User: The target is an N-acetyltransferase domain-containing protein from Olsenella.

Target sequence: MAEILPMTEADLEAKARLHVRCWHETYEGLVPQAWLDENITYGRMLARQRRIGWERVLLAWDRGVPVGFASWEDEARAWAGRRGVSEVSSIYLLRSHQGRGVGRALMEAALERCAHESVALLVLAGNDRAIGFYEHLGFSLTGRSVADEPLTELEMLR

Starting minibinder: MSIKSQVFLSLMELLESKGYDVSELLDKPDGENDARSLFLRLIKKARRLASASEIEEVFKSFGIEADLAKPTEEEANKLFEKVEKKDEQ

This is the structural model for those sequences.
């Protein structure tokens, strides 16, 4: 079973590669391919991770290979319009490791790290599999959406 | 430098601290490029990247009170007007 560990600086390149793979696998058919190809690249993901750091990132490892990641914010970003709420800002798995309990383990570990009991997240409109996954983990759609062209995301709260 | 310019620089610094390349907001060849439009784009992006407290702290350092826990474009417009009034002083 996968191990959930905090990210370290040594993991930067591996995490950037994992980020690219996870996004292309997850959003194929949901987000314009040209947008994915232009925006979700190794160089951009590595540079971004270096700028923001890795203190609030967890990696899932299977036999020494990273297969998923999650990140959180102790105070939800302002899009949420809420105070006293944490945020799970990312959670992704490679397709090969979905449906095997790794996603639940990642989410539970991220939630344990959050400063607040109430937690928000955004999920891409139309990603019904992810919405269902979050619902099984206690999140509910709030009815709010956030647009950032070309993407529309839906708020869920736990 | 004007208060407005200082506010814009501080917001851009906040965005860059969150890993965002602010030049992407400035690269709008067919969009509106007046100060209010740029401000609204900066605030919209900041709300995606930073907490309400972090954004409000930028304004507090200029003596401007902001409440960004409520996501309304009207509040962003009112905030811009406060920034412009500070420049008049």
């Amino acid at each position: 079973m996968a191990e959930i560990l905090p990210m370290t600086e040594a993991d930067l390149e591996a995490k950037a590669r994992l980020h690219v793979r996870c996004w292309h696998e997850t959003y194929e058919g949901l987000v314009p391919q040209a947008w994915l190809d232009e925006n979700i690249t190794y160089g951009r993901m590595l540079a971004r991770q270096r700028r923001i750091g890795w203190e609030r990132v967890l990696l899932a490892w299977d036999r020494g290979v990273p297969v998923g990641f999650a990140s959180w914010e102790d105070e939800a970003r302002a899009w949420a319009g809420r105070r006293g709420v944490s945020e799970v800002s990312s959670i992704y798995l490679l397709r090969s490791h979905q449906g095997r309990g790794v996603g639940r383990a990642l989410m539970e570990a991220a939630l344990e790290r959050c400063a607040h009991e109430s937690v928000a997240l955004l999920v891409l409109a139309g990603n019904d599999r992810a919405i269902g996954f979050y619902e099984h983990l206690g999140f509910s759609l709030t009815g709010r959406s956030v647009a950032d062209e070309p993407l529309t995301e839906l708020e869920m709260l736990r | 430098m004007s208060i407005k310019s200082q506010v814009f620089l501080s917001l851009m610094e906040l965005l860059e601290s969150k890993g965002y390349d602010v030049s992407e907001l400035l690269d709008k060849p067919d969009g509106e490029n007046d100060a209010r439009s740029l401000f609204l784009r900066l605030i919209k992006k900041a709300r995606r990247l930073a907490s309400a407290s972090e954004i409000e702290e930028v304004f507090k350092s200029f003596g401007i009170e902001a409440d960004l826990a409520k996501p309304t474009e009207e509040e962003a417009n009112k905030l811009f007007e406060k920034v412009e009034k500070k420049d008049e002083q």

Reply: All structures and binding effects here are predicted, not measured.

User: The binder's loop residue L68 grazes target A78. Is L68M expected to weaken binding?

Reply: No, comparable binding is expected. Methionine only brushes target A78 and R83, apparently adding little. L68 stays.

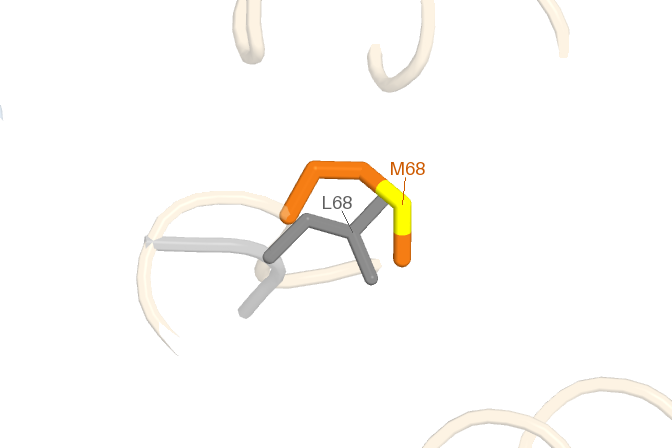
L68M, with no target residue close enough to draw; close-ups show old side chains gray, new ones orange and target residues blue. The close-ups each come from a single predicted structure, whose polar contacts are dashed; only those that persist from model to model count as bonds in the text.

User: Binder P71, in a loop, has no steady target contact. Would P71M make predicted binding worse or better?

Reply: Better, by prediction, so it is kept. Methionine makes no steady contact either. Binder A69 gains packing on target G81, while binder E24 loses its salt bridge to target R44. Removing proline may let the loop settle differently.

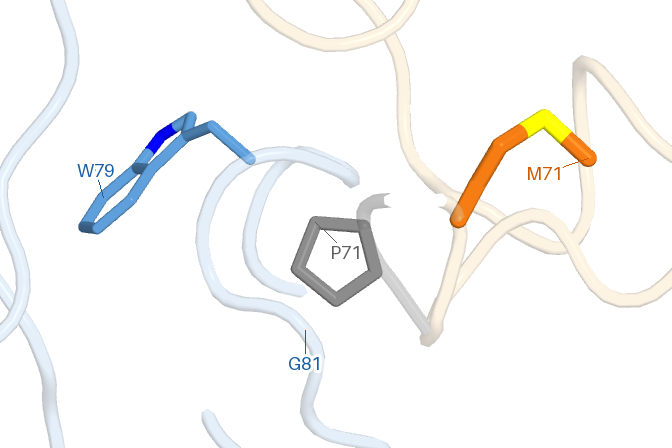
P71M with target W79 and G81.

User: Binder A52, in helix 4, lightly contacts target A76, A78 and R83. With A52I, gain, loss or no real change?

Reply: A predicted gain, carried forward. Isoleucine packs against target A78, G81, R82 and R83, though binder A69 stops packing on R83. The larger hydrophobic side chain probably fills space that alanine leaves open.

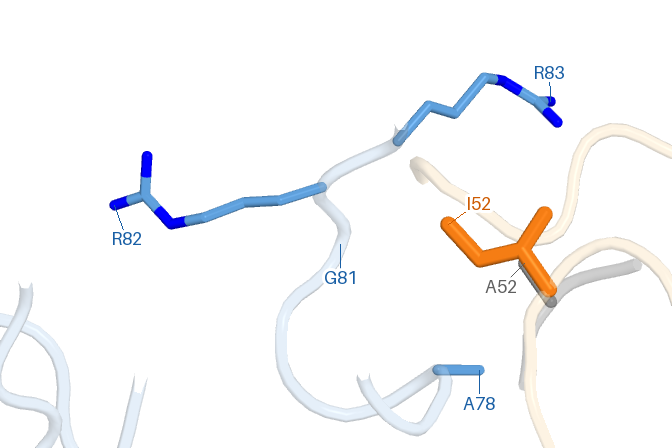
A52I with target A78, G81, R82 and R83.

User: Binder G19, in a loop, skims the target's R48, R51 and I52. Predict how G19D affects complex formation.

Reply: It is predicted to be disfavored, so G19 stays. Aspartate packs on target R48 and R51 and forms a salt bridge with R51. These contacts don't explain the loss; perhaps the loop needs glycine's flexibility.

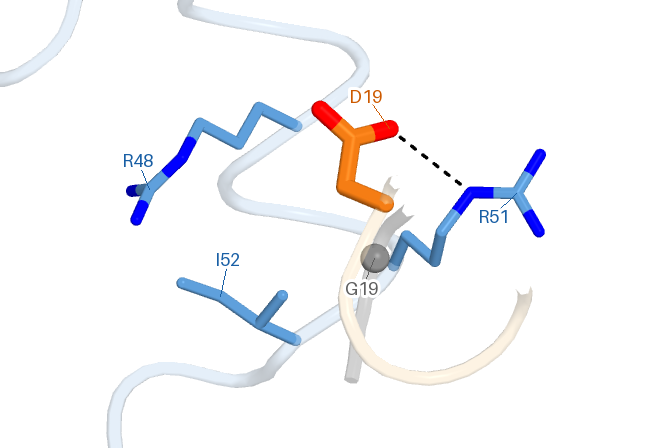
G19D with target R48, R51 and I52.

User: Binder R48, in helix 3, forms salt bridges with target D148 and E153, packs on V146 and D148, and has a backbone hydrogen bond to R77. Binder E56, in helix 4, pairs with target R83. A colleague predicts that R48T+E56D binds more poorly than the best design so far. True?

Reply: Yes, far more poorly in the prediction, and both changes are dropped. Threonine keeps only the backbone bond. Aspartate still pairs with target R83, but binder D67 loses its bridge there and binder I52 leaves target R82. Losing the positive charge beside two acids plausibly hurts, though neither change is isolated.

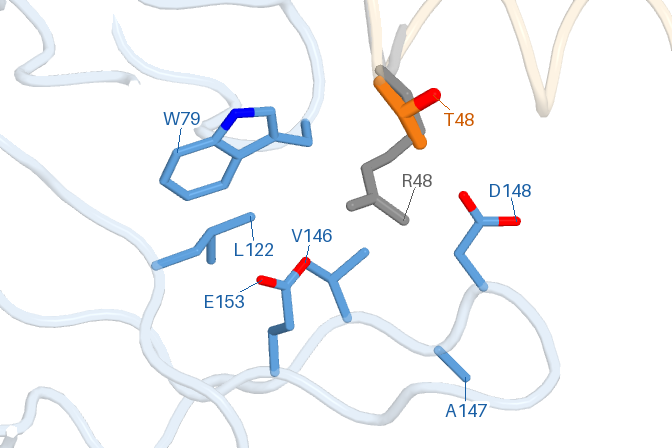
R48T with target residues including V146, D148 and E153.

User: Is weaker binding predicted for E56L, at that salt bridge to target R83?

Reply: Yes, much weaker binding is predicted, so E56 stays. Leucine hardly reaches R83, and binder I52 comes off target R82. A new hydrogen bond from binder R47 to target W79's backbone apparently cannot replace the charge pair.

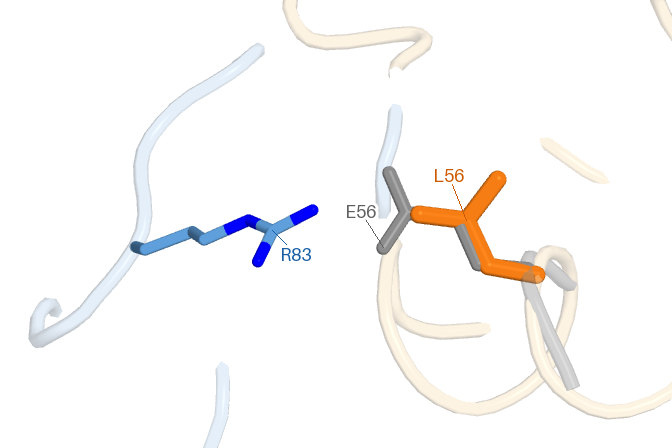
E56L with target R83.

User: Binder A50, in a loop, shares a backbone hydrogen bond with target A78. Is A50E worse or better?

Reply: Far worse, by prediction, and it is discarded. No reliable bound arrangement emerges. With the backbones so close, there may be no room for glutamate.

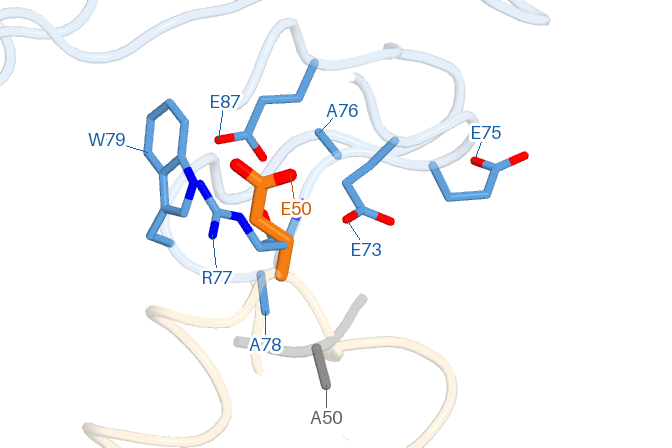
A50E laid onto the earlier design's pose, with target residues including E75, A78 and E87.

User: Binder R47, in helix 3, pairs backbones with target A78 and W79, packs on A78 and makes a further hydrogen bond to its backbone. Binder D67, in a loop, forms a salt bridge with target R83. Does R47E+D67A bring gain, loss or neither?

Reply: A large predicted loss, so neither is kept. Glutamate retains the backbone pairing and packing but loses the further bond, while alanine has no lasting contact. Either could be responsible.

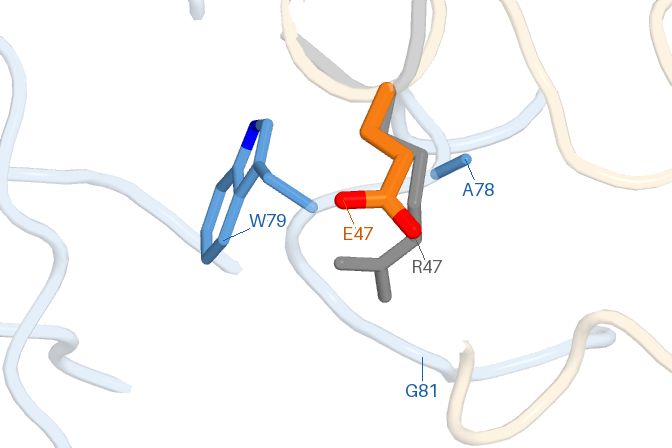
R47E with target A78, W79 and G81.

User: Binder K4, in helix 1, makes no consistent target contact, and binder S51, in a loop, rests against target E75. What does K4E+S51T do to complex formation?

Reply: It is predicted to favor it, and this candidate becomes the best design so far. Glutamate has no steady contact, and threonine still rests on E75. The contacts don't explain the gain, and neither change can be credited alone.

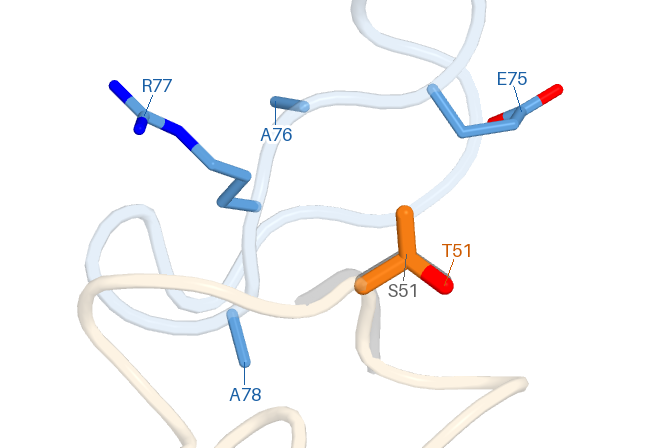
S51T with target E75, A76, R77 and A78.

User: My colleague expects D67I, at the salt bridge to target R83, to weaken binding. Do you agree?

Reply: Yes, predicted binding is weaker, and D67 stays. Isoleucine makes no steady contact, probably because it offers the arginine no opposite charge.

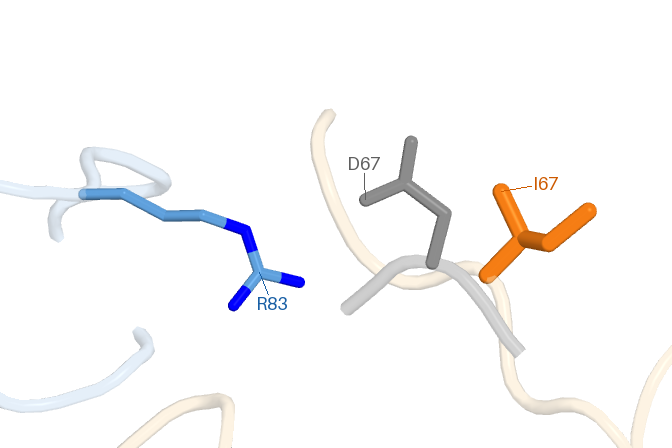
D67I with target R83.

User: Binder R47 hydrogen-bonds to and packs on target A78 and W79; binder R48 packs on target V146 and pairs with D148 and E153. Is R47F+R48W expected to bind less well?

Reply: Yes, far weaker binding is expected, so both arginines stay. Phenylalanine keeps the backbone pairing and packing but loses the extra bond to A78. Tryptophan packs on target W79, L122, V146 and D148 and has a backbone bond to R77, but forms neither salt bridge. Aromatic packing seems a poor substitute for these polar contacts, though the two effects cannot be separated.

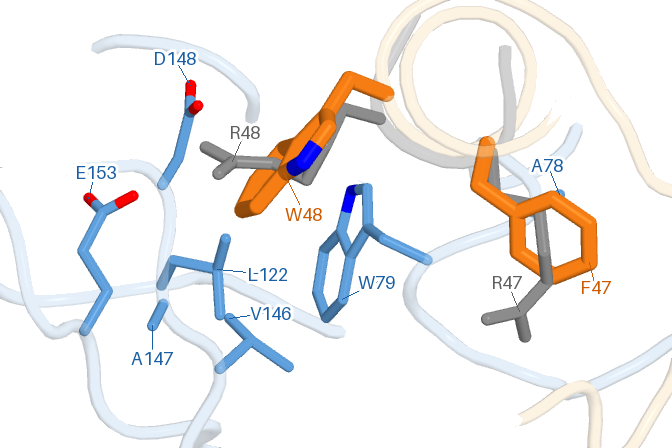
R47F+R48W with target residues including A78, W79, D148 and E153.

User: Back at binder A50 and its backbone bond to target A78, would A50R be worse or better?

Reply: The prediction is far worse, again without a dependable binding pose, and A50 stays. Both charges fare badly, which suggests size is the problem.

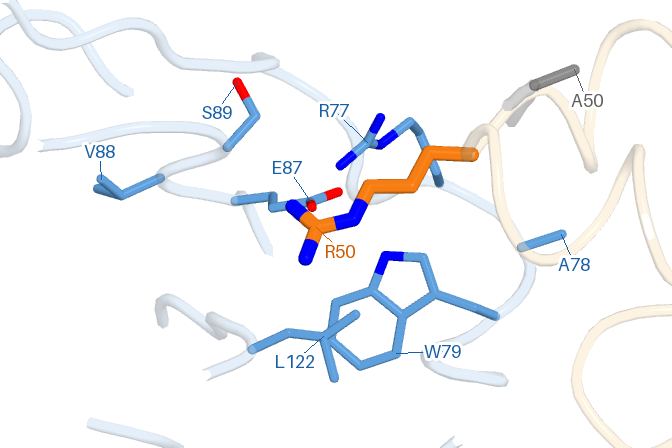
A50R laid onto the earlier design's pose, with target residues including A78, W79 and E87.

User: Say we make D67L, replacing that aspartate paired with target R83. Gain, loss or no real change?

Reply: A predicted loss, so it is dropped. Leucine has no stable contact, although binder K44 gains a hydrogen bond to target A147's backbone. As with isoleucine, the missing salt bridge is the likely cost.

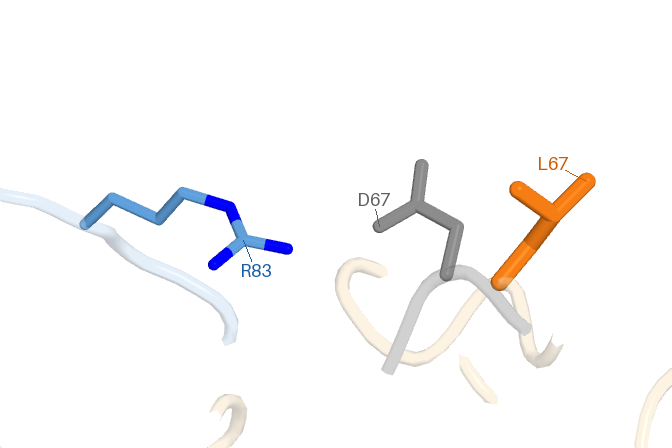
D67L with target R83.

User: How would A50V, at the backbone bond to target A78, affect complex formation?

Reply: It is predicted to be strongly disfavored, and alanine stays. The bond survives, but binder R47 loses its packing and extra bond to A78, and binder K45 loses its bridge to target D148. Binder R48 and M71 gain packing on target W79 and A78, respectively. Even valine seems bulky enough to displace its neighbors.

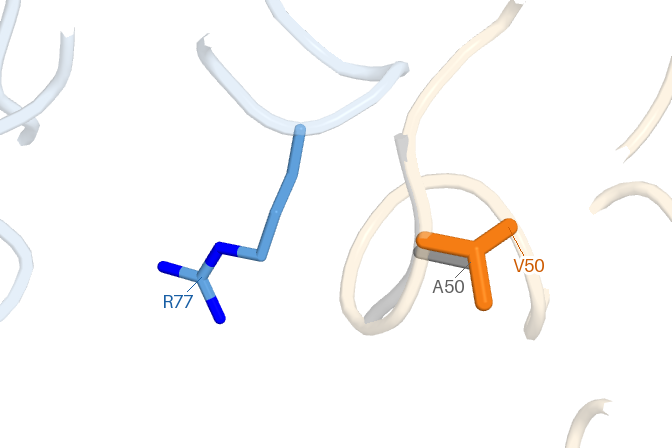
A50V with target R77.

User: Binder R48 contacts target V146, D148 and E153. Is my colleague right to predict that R48K binds more poorly?

Reply: No, predicted binding is comparable, and R48 stays. Lysine keeps both salt bridges and packs on target W79, L122, V146 and D148. A long, positive side chain appears to be what matters.

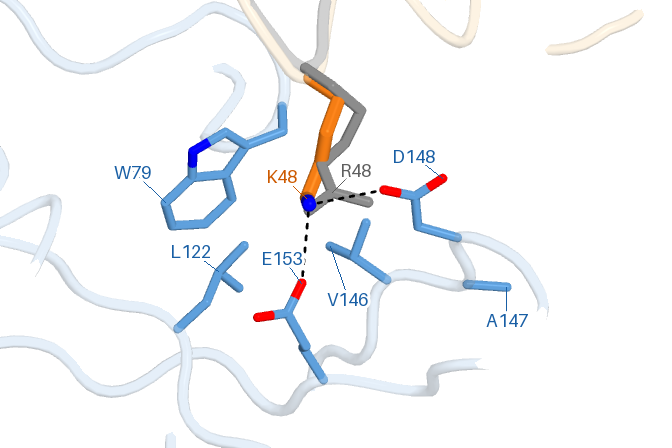
R48K with target residues including W79, L122, D148 and E153.

User: Is weaker binding expected from E56K, where glutamate pairs with target R83?

Reply: Yes, weaker binding is expected, so it is not kept. Lysine holds no steady contact, and binder D67 loses its bridge to R83. Binder R48 gains packing on target L122 but loses its bridge to D148. As with leucine, removing the acid probably loosens this region.

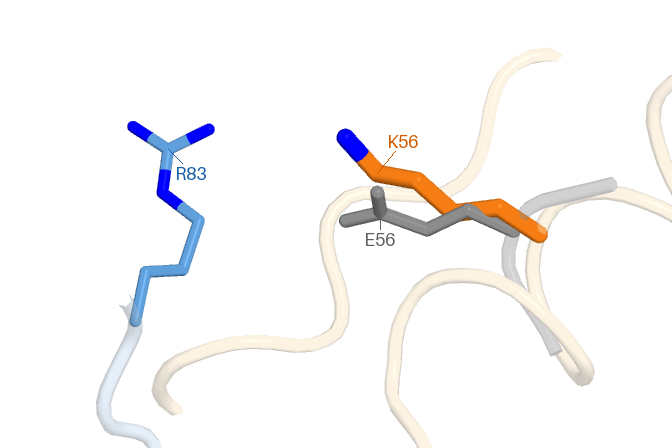
E56K with target R83.

User: Which design is best overall, and what does this target want?

Reply: The K4E+S51T+A52I+P71M design is predicted to bind far better than the start, with a confidently modelled interface.

Final sequence: MSIESQVFLSLMELLESKGYDVSELLDKPDGENDARSLFLRLIKKARRLATISEIEEVFKSFGIEADLAKMTEEEANKLFEKVEKKDEQ

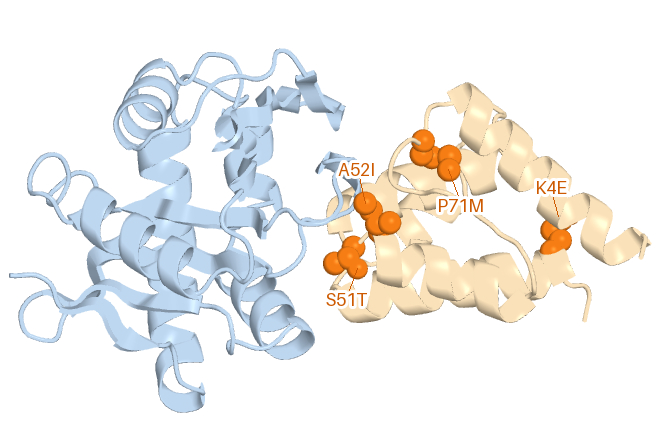
The final complex, with the target pale blue, the binder pale orange and changed side chains as orange spheres.

The predictions favor backbone pairing of binder R47 and A50 with the target's A78–W79 helix, with small alanine at position 50. They favor positive side chains facing target D148 and E153: K45, and arginine or lysine at 48. Target R83 is best met by the binder's acidic E56 and D67, with hydrophobic I52 packed alongside. Binder M71 helps, probably indirectly, while E4 and T51 are supported only as a pair. The predictions argue against enlarging binder position 50, removing either acid facing target R83, or putting aspartate at binder position 19, and, less certainly, against losing the positive charges at binder positions 47 and 48.